Designing a minibinder against a Tumebacillus DUF1722 protein

A tyrosine stands out on a helical face of the target, a DUF1722 domain-containing protein from Tumebacillus, amid arginines and lysines. Facing it is a minibinder of 86 residues. All structures and outcomes here come from computer predictions assessed at the interface, and none is measured.

Target sequence: MRITDEEFWRTLQARRARVLGELRAREAETIALTELERLWYTCKFVVLEGDPASYFRIRELFNSHRKGQLTFEEVKAGVFQCFTHALTCPVQEPNLLNLLTHIWGFLRKHVHGEDDRAQVLRAIDALNGGDYTVVPDLYVLLDSLHFKYGKPNLLNPVLV

Starting binder: MPTVEEIKAHGEELAEINGEDMVVVVKKSGEMFGLTLEDFDEDVESGDIVNYIEVKVKDKTDEELKEILEKHLNNDIEVALIVKVE

Co-folded model of the target and the binder:
Amino acid sequence: MRITDEEFWRTLQARRARVLGELRAREAETIALTELERLWYTCKFVVLEGDPASYFRIRELFNSHRKGQLTFEEVKAGVFQCFTHALTCPVQEPNLLNLLTHIWGFLRKHVHGEDDRAQVLRAIDALNGGDYTVVPDLYVLLDSLHFKYGKPNLLNPVLV
Amino acid sequence: MPTVEEIKAHGEELAEINGEDMVVVVKKSGEMFGLTLEDFDEDVESGDIVNYIEVKVKDKTDEELKEILEKHLNNDIEVALIVKVE
Repeated sequence: MRITDEEFWRTLQARRARVLGELRAREAETIALTELERLWYTCKFVVLEGDPASYFRIRELFNSHRKGQLTFEEVKAGVFQCFTHALTCPVQEPNLLNLLTHIWGFLRKHVHGEDDRAQVLRAIDALNGGDYTVVPDLYVLLDSLHFKYGKPNLLNPVLV
Repeated sequence: MPTVEEIKAHGEELAEINGEDMVVVVKKSGEMFGLTLEDFDEDVESGDIVNYIEVKVKDKTDEELKEILEKHLNNDIEVALIVKVE
């Protein structure tokens, strides 16, 4: 079952465009390694949403820097290149199951309400069964849960 | 050389953002790297991190951490500071 919700896709693309614009502004700045790491961990799920290969490539770039195989400037350039690629790729529906499962893995240790947990698990179970029509509501639910439980919204990060 | 305050602030920020415990590895060069525990364990297992000690930030005062950093980095021992998510 495919996602046909036009408002969902429009909202998702607008958010990705905003995040990309913020990342490009940061790319133009002189930033330290610690700031590049902060940007990475802030954006890792938005990257995973767009392109899982870029997610793993960024991890590899940081690893190569720690090993002394890449300079900081090489890592910075590679990381921002991956950010751009991931945020301009068409979002593939099959990747959303993996993404939303990871987001829930982040949130579930903080979401203590039984009704809240049951709602997410029902949606993930439907998605595992191949019903992608639950995705727009699951995005809305996860967005509300980050607010309710005071956790960072990694599907809609703010980079300032 | 980063201060204890800088190391803790970076590790605490990453732990909050990532929602899990983090390791900040400090090298003799003064560079510090924020890793997940999984990535740290992989680096140790592969031999990319060899000569190090671990310290849990919550178990030490800032003065104790400063002494640990000075002692071990002066002896070419990297310091892996474990920062717990709250």

That tyrosine is the target's Tyr41. Every mutation below is in the binder, and each candidate is compared with the best design so far, initially the starting binder.

1. What does H10A do in the binder's first helix? It is expected to reduce affinity sharply. His10 rests against the target's Thr34 and hydrogen bonds to its Glu37, whereas the alanine candidate has no reliable docked position. A methyl group probably cannot replace either the ring's bulk or its polar nitrogens.

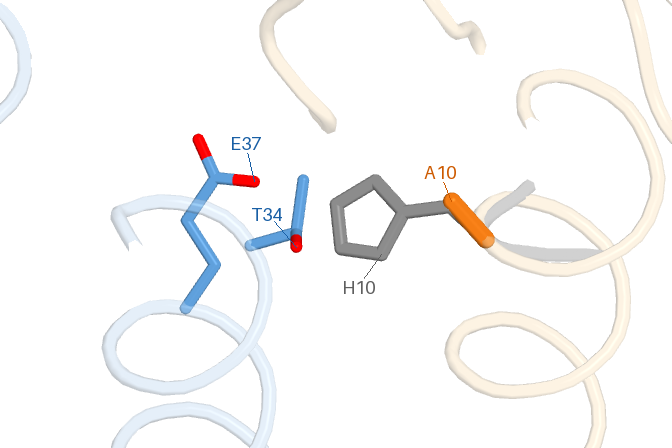
H10A near the target's Thr34 and Glu37, with the old side chain in gray, the new one in orange and target residues in blue. Each close-up shows one of several predicted models, with close polar atoms joined by dashes; only those that persist from model to model count as bonds in the text.

2. How does H10Q fare at the same position? Binding is predicted to diminish. Glutamine keeps the contact with the target's Thr34 and the hydrogen bond to Glu37, and adds bonds to Arg38 and the Thr34 backbone. These contacts do not explain the loss, though a flexible chain may fit less well than a rigid ring.

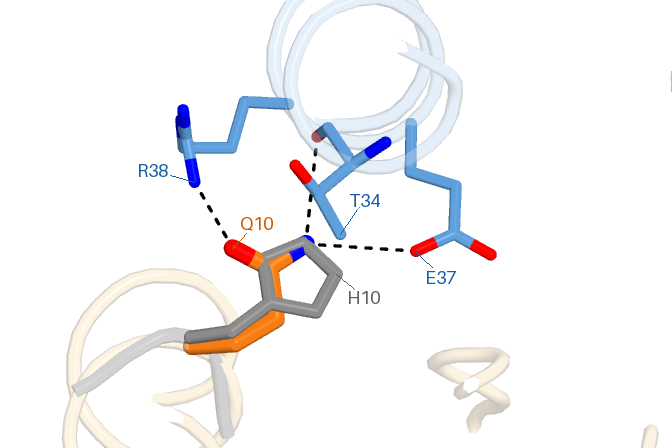
H10Q with the target's Thr34, Glu37 and Arg38.

3. What follows from F33M, in the second strand? Predicted affinity is essentially unchanged, and the mutation is not kept. The binder's Phe33 lies against the target's Leu33, His65 and Arg66, and methionine trades His65 for Phe62. The binder's Glu31 also reaches Leu33, while its Asp48 and Ile49 engage Arg66, perhaps compensating for the missing ring.

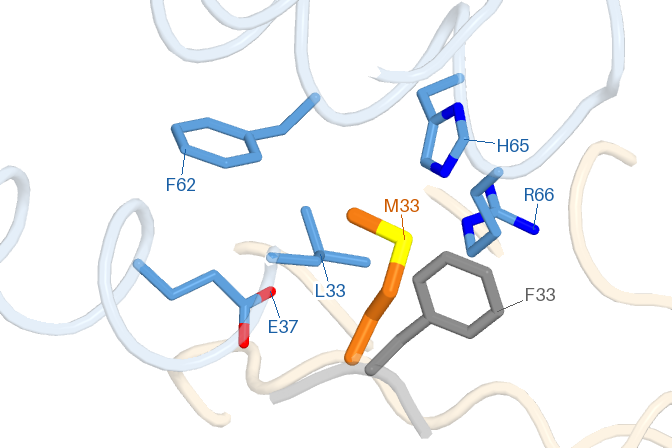
F33M among the target's Leu33, Phe62, His65 and Arg66.

4. What is the effect of I17E, in the first helix? A large reduction in affinity is expected. Ile17 nestles against the target's Arg38, Tyr41 and Thr42, and with glutamate the complex cannot be modelled with confidence. Despite the nearby arginine, a carboxylate seems a poor substitute for this branched hydrocarbon.

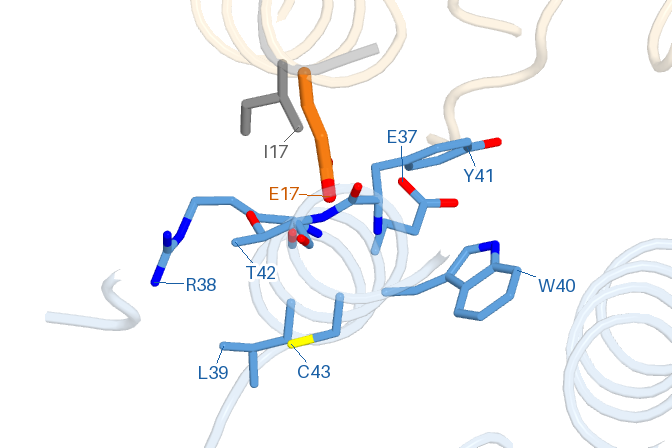
I17E laid onto the earlier design's pose, near the target's Arg38, Tyr41 and Thr42.

5. How does the strand respond to F33W? This candidate is predicted to diminish binding. Tryptophan touches the same target residues as phenylalanine, Leu33, His65 and Arg66, so the contacts give no reason. The larger ring may simply sit less comfortably there.

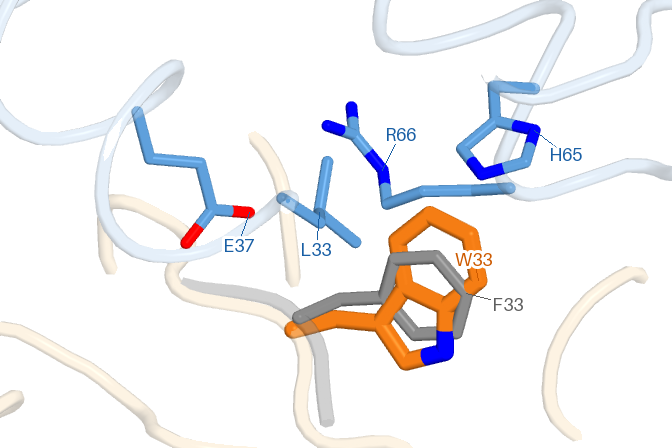
F33W beside the target's Leu33, His65 and Arg66.

6. And what of I17M? It is expected to reduce affinity greatly. Where isoleucine meets the target's Arg38, Tyr41 and Thr42, methionine yields no dependable binding arrangement. Taken with I17E, this suggests that the position needs isoleucine's compact, branched shape as well as its nonpolar character.

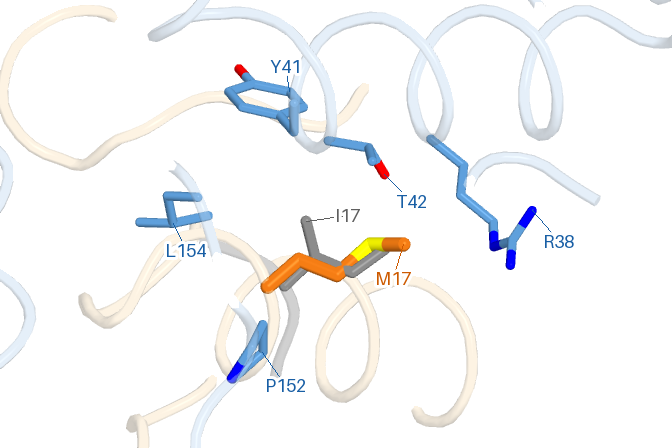
I17M near the target's Arg38, Tyr41 and Thr42.

7. What comes of N18D, one residue along the helix? Predicted binding holds about level, and Asn18 stays. Its hydrogen bond to the target's Lys44 becomes a salt bridge, and aspartate also leans on Tyr41. The attraction may be offset by the cost of drawing charged groups out of water.

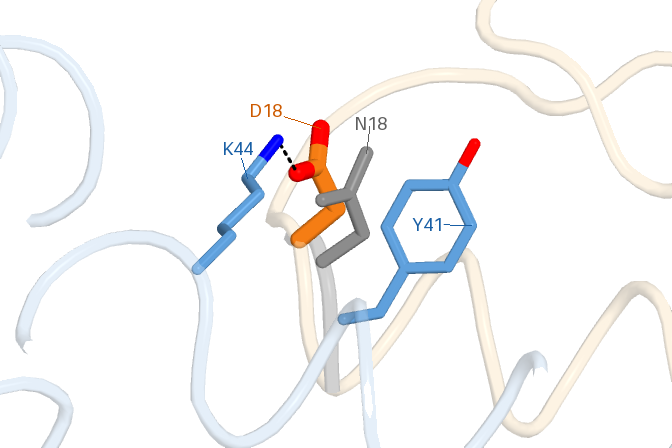
N18D with the target's Tyr41 and Lys44.

8. How does M32Y, in the second strand, compare? Affinity is expected to fall. Tyrosine contacts the target's Thr34 just as methionine does, but the binder's neighboring Phe33 loses touch with the target's Leu33 and His65. The bulky ring plausibly disturbs how the strand lies.

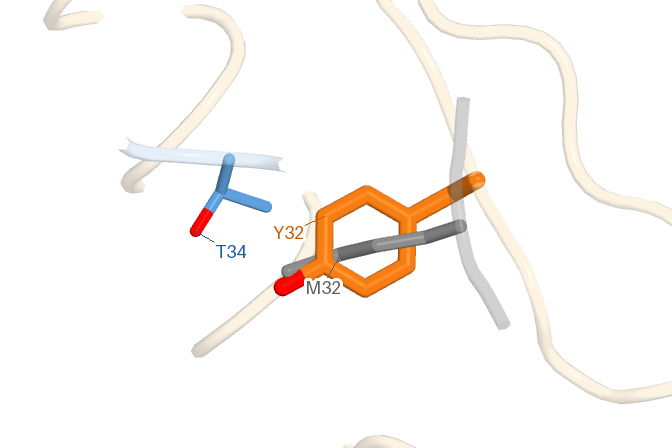
M32Y next to the target's Thr34.

9. What happens with H10S in the first helix? The mutation is predicted to diminish binding severely. Histidine's contacts with the target's Thr34 and Glu37 give way to an uncertain placement of the binder. Serine can form hydrogen bonds, but like alanine it is probably too short, whereas the longer glutamine still reaches both residues.

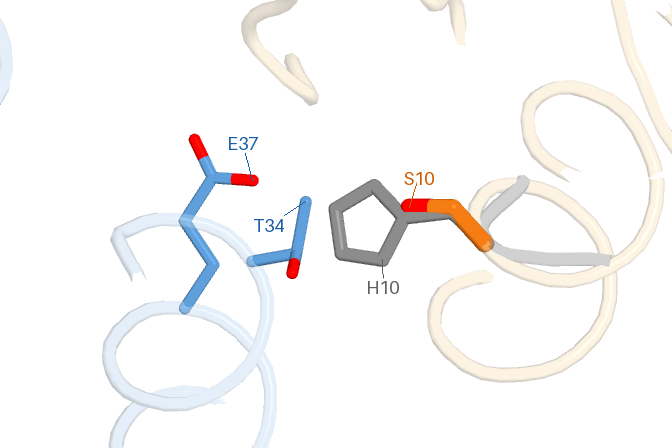
H10S laid onto the earlier design's pose, with the target's Thr34 and Glu37.

10. Where does E13M, a turn along that helix, leave the design? Its expected affinity is much reduced. Glu13 lies along the target's Arg38, and the methionine candidate finds no convincing way to dock. Although the original contact is not a salt bridge, a negative charge beside the arginine may still matter.

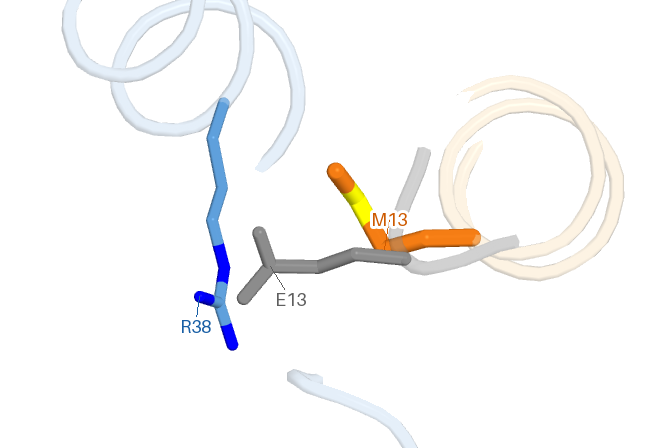
E13M beside the target's Arg38.

11. What does L14T do next door? Binding is predicted to diminish steeply. Leu14 presses against the target's Arg38 and Tyr41, and no trustworthy complex emerges with threonine. Shorter, more polar and less suited to a helix, threonine likely leaves the tyrosine poorly covered.

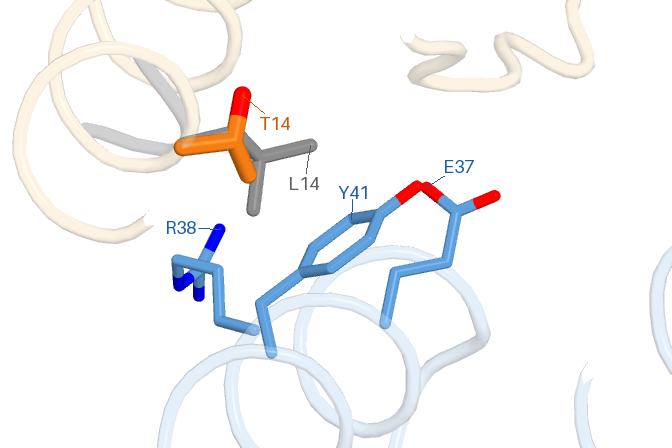
L14T near the target's Glu37, Arg38 and Tyr41.

12. How does L35E fare in the second strand? It is expected to reduce affinity. Leucine lies against the target's Arg66, and glutamate forms a salt bridge with it instead. Arginine offers a hydrocarbon stem as well as a charged tip, and nonpolar contact appears to be worth more here than charge pairing.

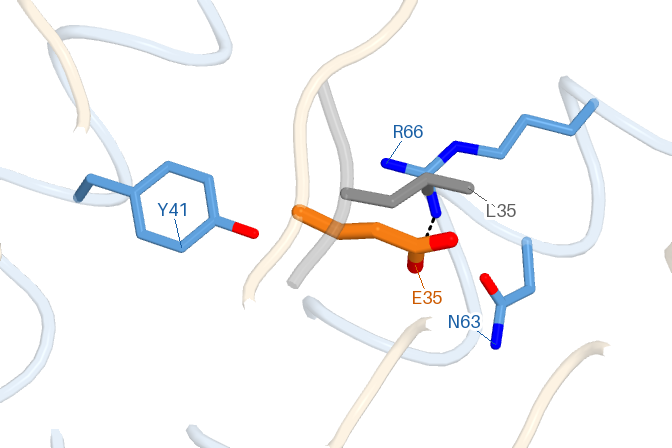
L35E with the target's Tyr41, Asn63 and Arg66.

13. What is the result of D43N, in the second helix? The mutation is predicted to boost binding, and this candidate becomes the best design so far. Aspartate's salt bridge with the target's Arg66 turns into a neutral hydrogen bond, and the binder's Ile49 comes to rest against that arginine. Removing the charge may ease repulsion from the binder's own nearby acids, such as Asp39 and Glu42.

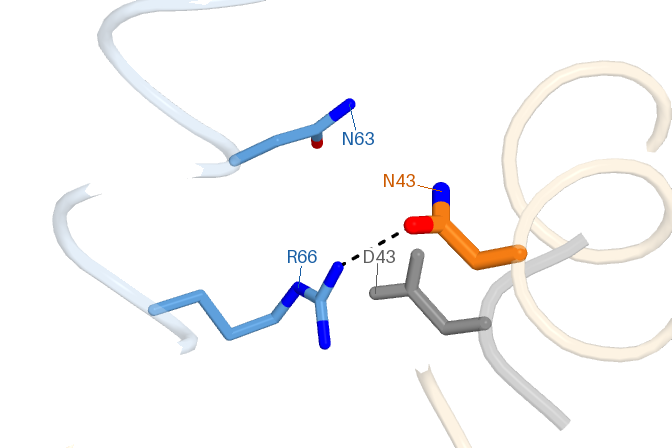
D43N near the target's Asn63 and Arg66.

14. With Asn43 in place, what does A15V do in the first helix? A large drop in affinity is expected. Neither alanine nor valine makes lasting contact with the target, and the binder's Glu13 even gains a salt bridge to the target's Arg38. The contacts do not account for this result, but branched valine may strain the helix or crowd the binder's own fold.

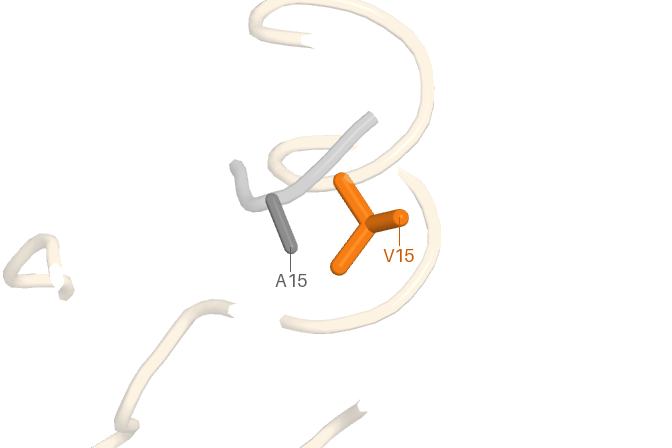
A15V, with no target residue close enough to be drawn.

15. How does F33W behave alongside Asn43? Binding is predicted to diminish. Tryptophan keeps the target's Arg66 but loses its Leu33 and His65, and the binder's Ile49 leaves Arg66. New contacts from the binder's Glu31 to Leu33, Leu35 to Arg66 and Asn43 to Asn63 do not make up the difference. In both backgrounds, the larger ring seems a poorer fit.

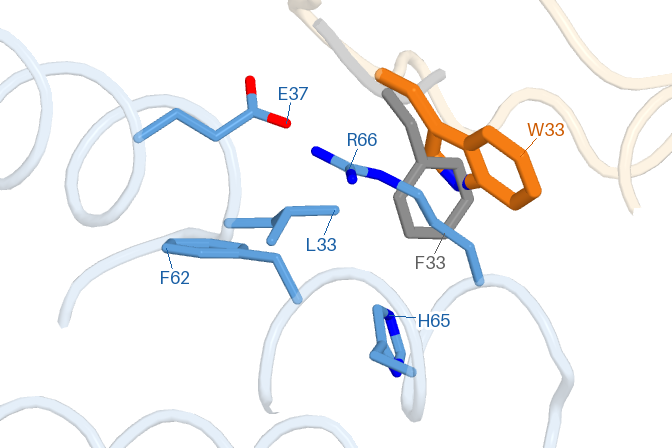
F33W among the target's Leu33, Phe62, His65 and Arg66.

16. What about E16N, in the first helix? Expected affinity scarcely moves, so Glu16 remains. Both side chains only graze Pro152, in a loop of the target, which suggests that this position contributes little to the interface.

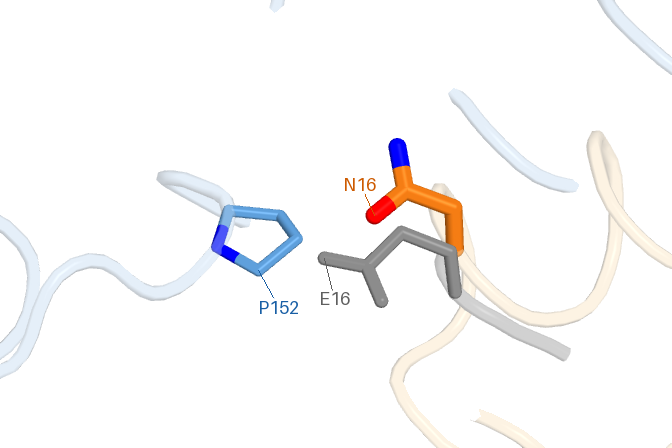
E16N near the target's Pro152.

17. What does N43L bring to the second helix? It is expected to enhance affinity, and is carried forward in the best design so far. Asparagine's hydrogen bond to the target's Arg66 disappears, and leucine merely brushes Asn63 and Arg66. Such light contact does not explain the gain. Leucine, uncharged like asparagine and better suited to a helix, may help by steadying the binder.

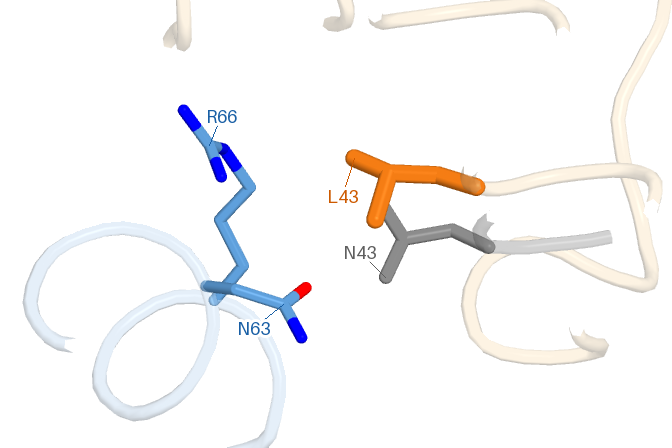
N43L beside the target's Asn63 and Arg66.

18. How does F33M fare with Leu43 present? It is predicted to diminish binding, so Phe33 stays. Methionine holds on to the target's Arg66 but gives up Leu33 and His65, although the binder's Glu31 picks up Leu33. In the starting binder this mutation is neutral, with methionine reaching both Leu33 and Phe62, so its effect seems to depend on its surroundings.

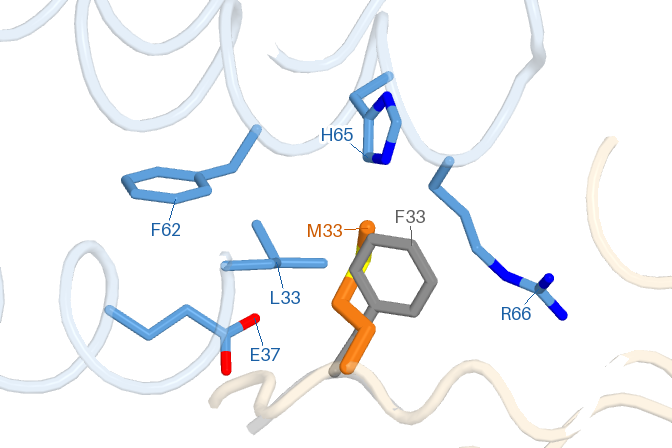
F33M with the target's Leu33, Phe62, His65 and Arg66.

The best design overall is candidate 17. It differs from the start only by D43L, reached through asparagine, and is expected to enhance affinity greatly, with a confidently modelled interface.

Final binder: MPTVEEIKAHGEELAEINGEDMVVVVKKSGEMFGLTLEDFDELVESGDIVNYIEVKVKDKTDEELKEILEKHLNNDIEVALIVKVE

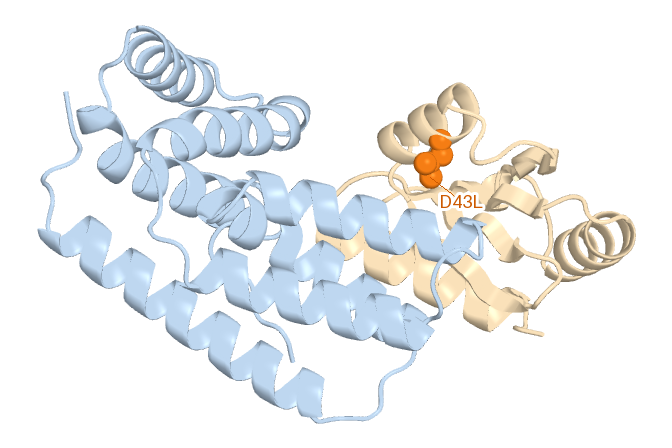
The whole final complex, with the target in pale blue, the binder in pale orange and the changed side chain, Leu43, as orange spheres.

The predictions favor a binder that covers the target's Tyr41 with nonpolar side chains, especially Leu14 and Ile17, joined by Met22. On the same helix, they favor histidine at position 10 against the target's Thr34 and Glu37, glutamate at 13 beside Arg38, asparagine or aspartate at 18 for Lys44, and a small alanine at 15, away from the target.

Along the second strand, the binder's Gly34 backbone hydrogen bonds to the target's Glu37 and Tyr41. Around it, the predictions favor methionine at 32 against Thr34, phenylalanine at 33 across the target's Leu33, His65 and Arg66, and leucine at 35 on Arg66. Position 43 does best with leucine. Salt bridges remain elsewhere in the final model, from the binder's Asp39 and Glu42 to the target's Arg59 and from its Asp48 to Lys67, though no mutation tests them.

The predictions weigh against short side chains at 10, polar replacements at 14 or 17, methionine at 13 or 17, larger rings at 32 or 33, and acids at 35 or 43, even when they pair with the target's Arg66.